Side-chain replacements in a nanobody against Rpo6

The target was DNA-directed RNA polymerase subunit Rpo6 from Thermoprotei: MKESEVISFIKKLPVRVGPPRLTRYEKARIVAARALQLSLGALPLIDISNLPKDPTEIAKEELRRGVLPITLVRIKPSGEKELVPVNKLLELEKKLFGRIEI

The starting nanobody, numbered sequentially along its chain, was: QVQLVETGGGLVQPGGSLRLSCTASGFTDSDGEMHWVRQAPGKGLEWLSGIDLERGDTFYADSVKGRFTISRDNAKNTLYLQMNSLQPDDTAVYFCAKDVELSVDETSYYWGQGTQVTVSS

A model of the two together, with the target as the first chain:
Amino acid sequence: MKESEVISFIKKLPVRVGPPRLTRYEKARIVAARALQLSLGALPLIDISNLPKDPTEIAKEELRRGVLPITLVRIKPSGEKELVPVNKLLELEKKLFGRIEI
Amino acid sequence: QVQLVETGGGLVQPGGSLRLSCTASGFTDSDGEMHWVRQAPGKGLEWLSGIDLERGDTFYADSVKGRFTISRDNAKNTLYLQMNSLQPDDTAVYFCAKDVELSVDETSYYWGQGTQVTVSS
Repeated sequence: MKESEVISFIKKLPVRVGPPRLTRYEKARIVAARALQLSLGALPLIDISNLPKDPTEIAKEELRRGVLPITLVRIKPSGEKELVPVNKLLELEKKLFGRIEI
Repeated sequence: QVQLVETGGGLVQPGGSLRLSCTASGFTDSDGEMHWVRQAPGKGLEWLSGIDLERGDTFYADSVKGRFTISRDNAKNTLYLQMNSLQPDDTAVYFCAKDVELSVDETSYYWGQGTQVTVSS
């Protein structure tokens, strides 16, 4: 995504309430929930042959690679909901801040 | 009960500066993030800046980088936004926000009432 497209995307996208990235709380909750699924037998969405077999570390890598199909809800001052795809926040974080920090 | 109160808004000439404050009550922990968000007349919300309360990391929208500075005084549980080089396009209601613990797919925010900033000659 080009820089000019990212700026336009921020102004048009439902990422208006919070930052154009996942917050630390959002990341932690996503990782914890996914790690639990993996520990209960869910199949990884990535090739883990070269990764630690720890569900938490696998979940962090799945999040970092943008393979988790999760949509967040952020609440506006009015009480209305803003739907924000996690993968869009990851793209914005990388474009605007240079890296994704998990 | 958590409350956020913004102050420091007002009328300022183009090129001027203002310092906004957001005083929080009802929580003092260092978890999560606080943010500044504005809404210009007839427009949607625009996120401006955030700070991670545990790590101290700061984040800025491109539209305000180099002009606005977010900071926090933990002892006073107060968030600040220093705004320099203000222009008419910065005219808006400025809100302070604090995220809260949520389910895996829901982030709620405590919001202040907002403070009006008007940049006009």

Every structure and binding effect described here was predicted by computation, not measured.

The first trial was S108->K in the binder's CDR3, where serine only grazed target I75. With this replacement, the binder was predicted to grip far more tightly than the starting design, and it became the parent, the design to build on. Lysine lay against target I75, and binder E101 gained a salt bridge to target R29. The longer side chain probably covered the target strand better.

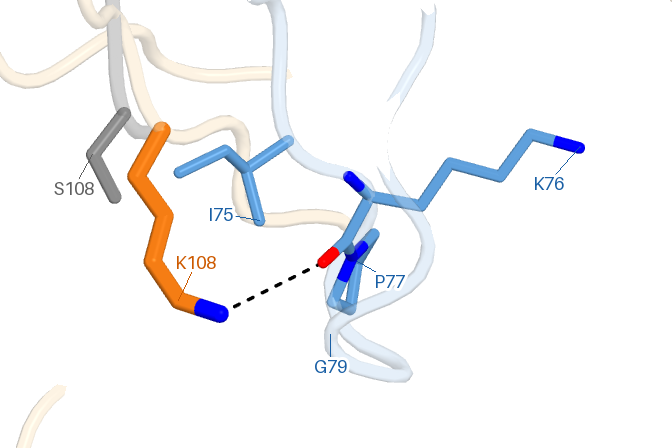
S108->K near target I75, K76 and P77, with the old side chain gray, the new one orange and target residues blue. Each close-up shows one of several predicted models, with close polar atoms joined by dashes; only those that persist from model to model count as bonds in the text.

T107->K + Y109->L altered two residues hydrogen-bonded to that strand's backbone. Threonine also bonded to target E26, while tyrosine rested on target V17, G18, P19 and R74. Predicted binding was far worse. No reliable pose emerged, so neither replacement could be singled out.

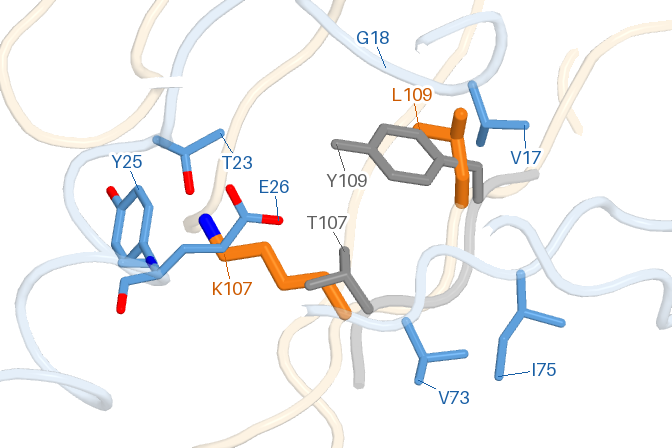
T107->K + Y109->L laid onto the parent's pose, near target V17, E26, V73 and I75.

E33->V, in CDR1, replaced a glutamate that formed a salt bridge with target R21 and touched T23 and Y25. It made for a far worse predicted binder. The complex could not be modelled with confidence, but losing the charge pair was a plausible cause.

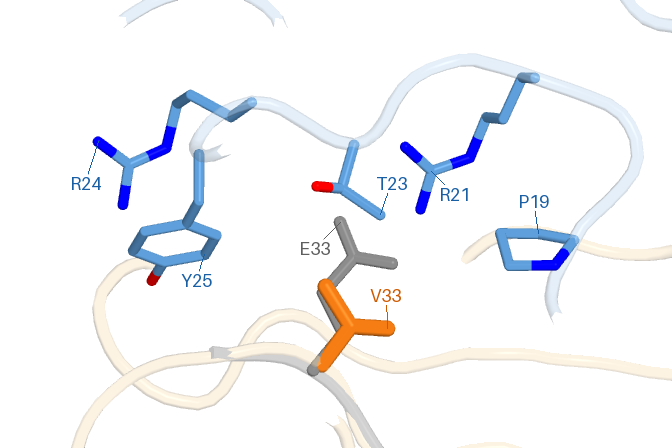
E33->V laid onto the parent's pose, near target R21, T23 and Y25.

E101->F + T107->V removed the threonine's hydrogen bond to target E26, along with a CDR3 glutamate that touched target Y25 and paired with R29 but sat near the acidic E26. The change boosted predicted binding and gave the new parent. Phenylalanine lay against target Y25, E26 and R29, while valine touched E26 and kept the backbone bonds. Better packing and less repulsion may have outweighed the lost polar bonds, though the credit could not be divided.

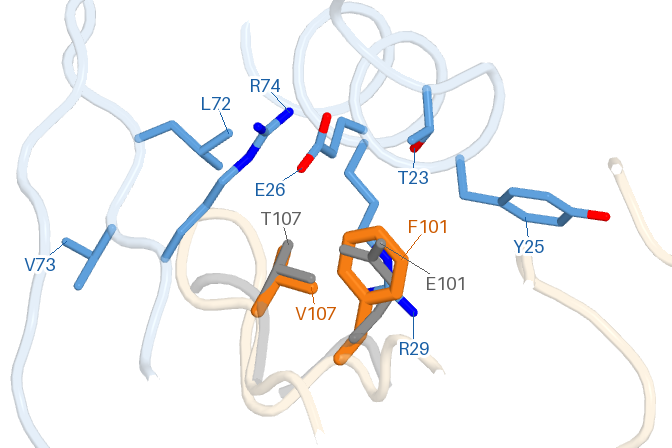
E101->F + T107->V among target Y25, E26, R29 and V73.

F59->P, in CDR2, took away an aromatic ring lying against target R21 and F97. The modelled grip was far looser than the parent's. Proline reached only F97, and binder G32 and D52 lost their hydrogen bonds to target Y25, suggesting a disturbance beyond the missing ring.

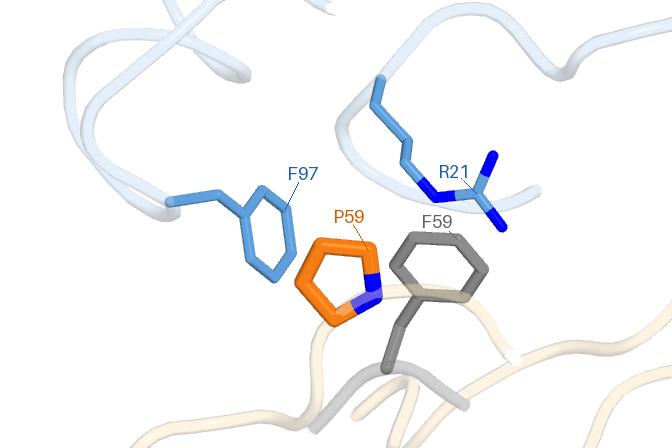
F59->P beside target R21 and F97.

K108->V replaced the lysine, which by now touched target P77 as well as I75. Computed binding was worse. Valine reached only I75, and binder E106 lost a salt bridge to target K81. A short, branched side chain seemed a poor substitute here.

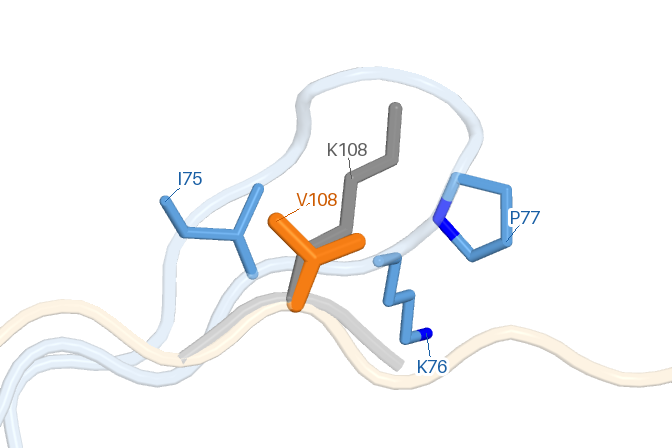
K108->V beside target I75, K76 and P77.

K108->I + Y109->L changed the same lysine together with the tyrosine that spanned target V17 to P19 and R74. The pair made for a far worse binder in the prediction. Isoleucine kept the lysine's contacts, but leucine retained only target V17 and the backbone bond to I75, pointing to the lost ring as part of the cost.

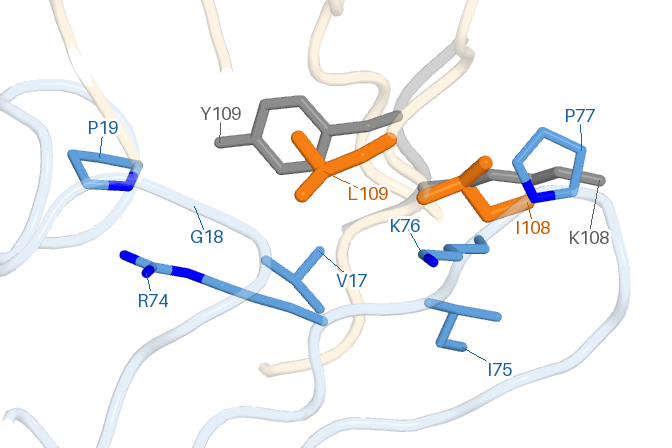
K108->I + Y109->L near target V17, P19, R74, I75 and P77.

K108->I alone again replaced the lysine lying on target I75 and P77. It impaired predicted binding, though less than when paired with leucine. Isoleucine touched target I75, K76 and P77, so lack of contact was no explanation, although binder E106 again lost its salt bridge. Lysine's flexibility or charge may have mattered.

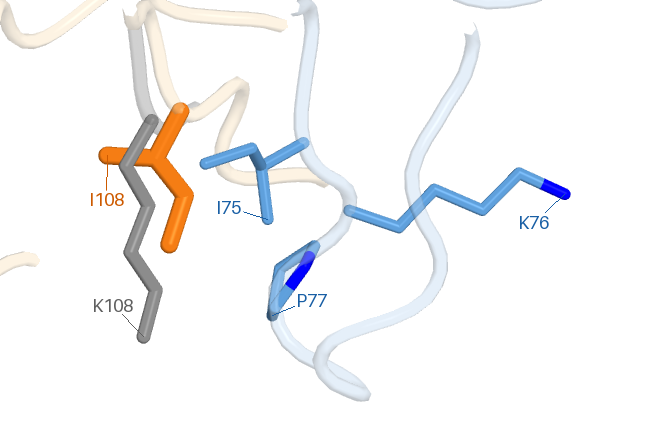
K108->I beside target I75, K76 and P77.

Y109->F removed just the hydroxyl from the ring resting on target V17, G18, P19 and R74. The binder was predicted to hold far more loosely than the parent. Phenylalanine kept all those contacts and the backbone bond, and small losses at target K76 and P77 hardly explained the drop. The hydroxyl may have had a polar role that the contacts did not reveal.

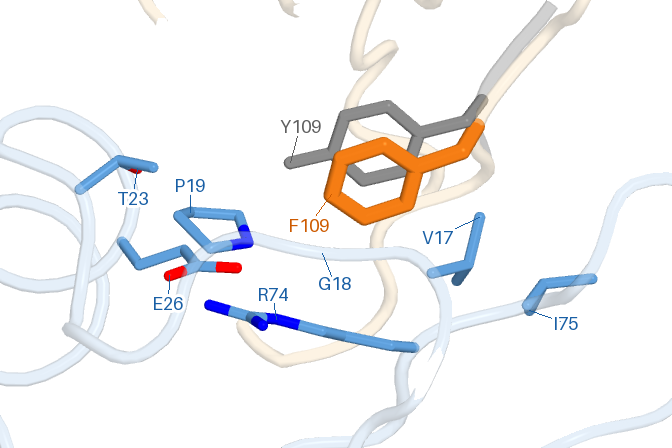
Y109->F among target V17, P19, T23, E26 and R74.

V107->S + K108->I replaced the valine against target E26 and the lysine against target I75 and P77. Modelled binding was far worse. The backbone bonds survived, but neither serine nor binder F101 packed against target E26. Since isoleucine alone had cost less, valine's bulk probably helped to seat this part of CDR3.

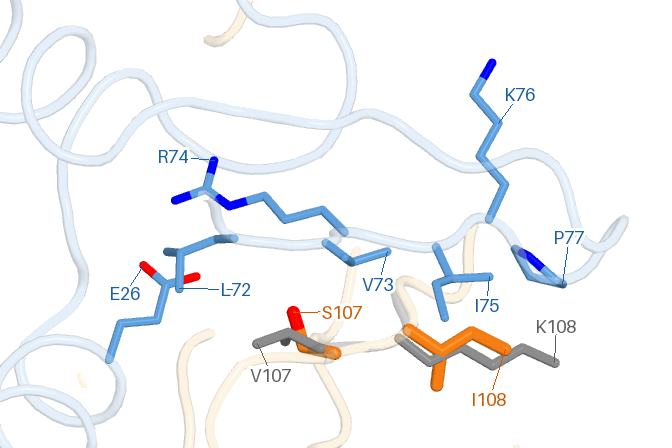
V107->S + K108->I near target E26, V73, I75 and P77.

Y109->M put a flexible chain in place of the ring covering target V17 to P19 and R74. The result was a far worse predicted binder. Methionine touched only target V17 and lost the backbone bond to I75, so hydrophobicity alone appeared insufficient.

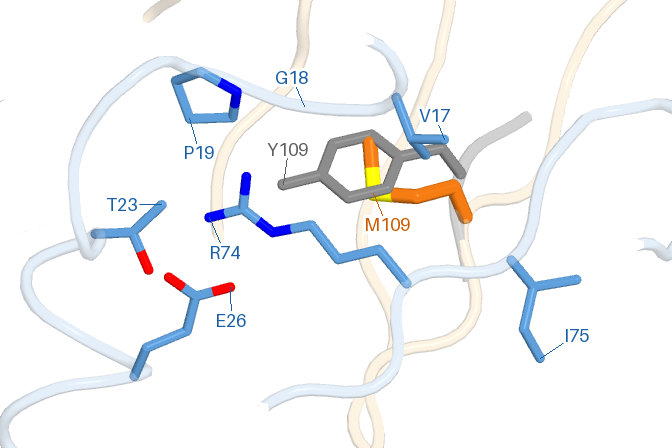
Y109->M among target V17, G18, P19, R74 and I75.

S103->K changed a CDR3 serine that just brushed target R29. It did not appreciably alter predicted binding, and the parent stayed. Lysine made equally little contact, probably facing solvent. Binder E106 lost its salt bridge here too, which argued against that bridge explaining the results at position 108.

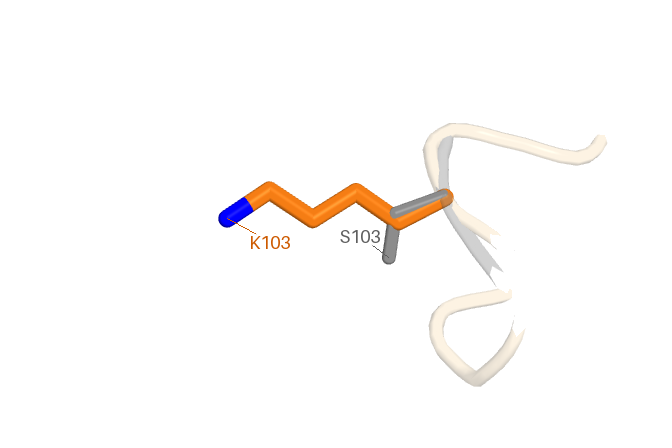
S103->K, with no target residue close enough to be drawn.

D105->I replaced a CDR3 aspartate whose backbone was hydrogen-bonded to that of target V73. The computed grip was tighter, and this design became the parent. Isoleucine kept the bond, while binder E54 gained a backbone hydrogen bond to target Y25 and binder E106 lost its salt bridge. The local contacts offered no explanation, but a beta-branched residue may have favored the extended shape needed for strand pairing.

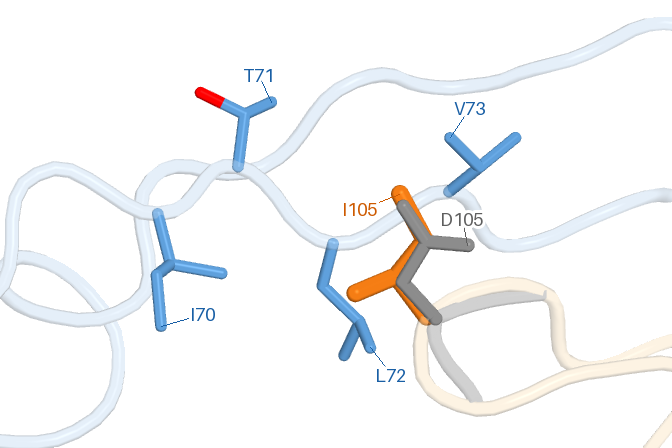
D105->I beside target I70, T71, L72 and V73.

V107->S + Y109->L exchanged the valine on target E26 and the tyrosine on target V17 to P19 and R74. Under this pair, predicted binding was far worse. Serine made only glancing contacts, leucine touched only target V17, and both lost their backbone bonds to the target. The strand pairing apparently depended on side-chain support.

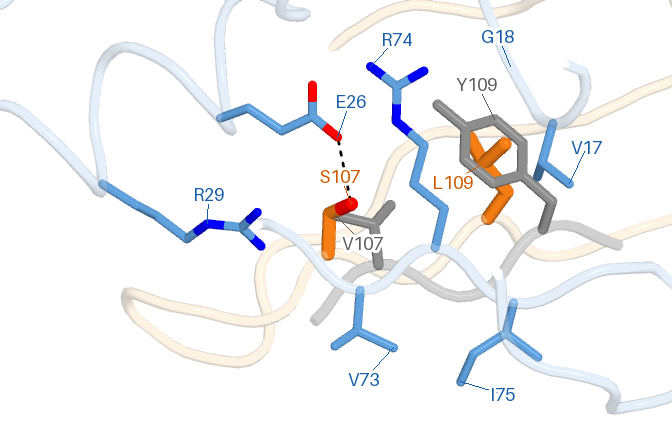
V107->S + Y109->L near target V17, E26, V73, R74 and I75.

R55->K, in CDR2, replaced an arginine lying against the like-charged target R24. It made for an essentially unchanged binder in the prediction and was not kept. Lysine preserved both the contact and, presumably, the repulsion.

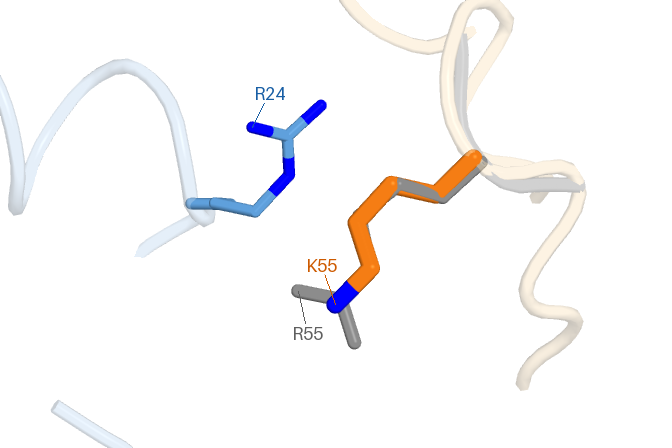
R55->K beside target R24.

S103->G removed the small side chain at the fringe of target R29. Swapped into the parent, it left computed binding about the same and was not carried forward. Glycine also just skimmed R29, consistent with a position that contributed little.

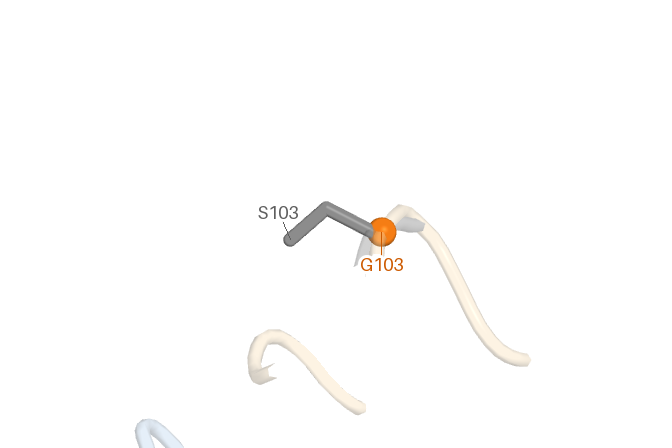
S103->G, with no target residue near enough to show.

D99->W changed a CDR3 aspartate in faint contact with target T23. The binder was predicted to grip more loosely than the parent. Tryptophan reached target Y25, but binder E54 lost its packing and hydrogen bond there, so the large ring may have crowded an already occupied site.

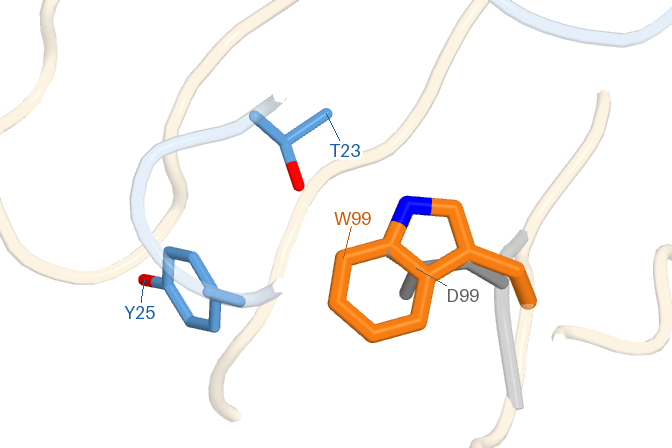
D99->W beside target T23 and Y25.

The best design overall carried E101->F + D105->I + T107->V + S108->K and was predicted to bind far better than the start: QVQLVETGGGLVQPGGSLRLSCTASGFTDSDGEMHWVRQAPGKGLEWLSGIDLERGDTFYADSVKGRFTISRDNAKNTLYLQMNSLQPDDTAVYFCAKDVFLSVIEVKYYWGQGTQVTVSS

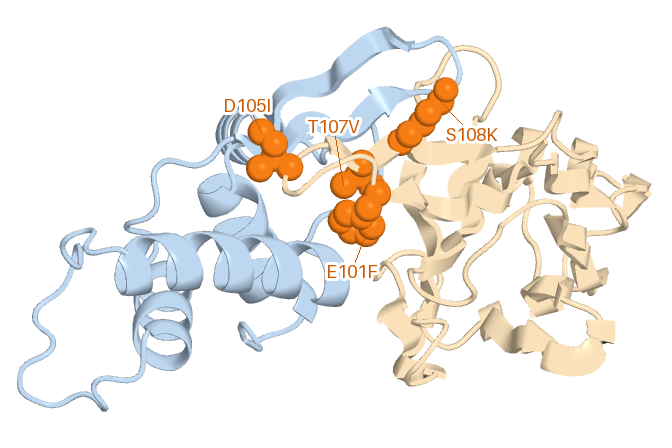
The whole final complex, with the target pale blue, the binder pale orange and side chains that differ from the start as orange spheres.

Against Rpo6, the predictions favored a CDR3 whose backbone paired with target V73 and I75 through binder positions 105, 107 and 109. Along that stretch they preferred isoleucine at 105, lysine at 108 and specifically tyrosine at 109, with valine at 107 and phenylalanine at 101 together supplying nonpolar packing on the target helix around E26. Outside CDR3, they favored an acidic residue at binder position 33 to meet target R21, and an aromatic ring at 59 against target R21 and F97.

Binder position 103 tolerated both lysine and glycine, and 55 accepted lysine for arginine. The changes to avoid, by these predictions, were valine at 33, proline at 59, tryptophan's bulk at 99, beta-branched residues at 108, probably serine at 107, and any of the tested substitutes for tyrosine at 109, even phenylalanine.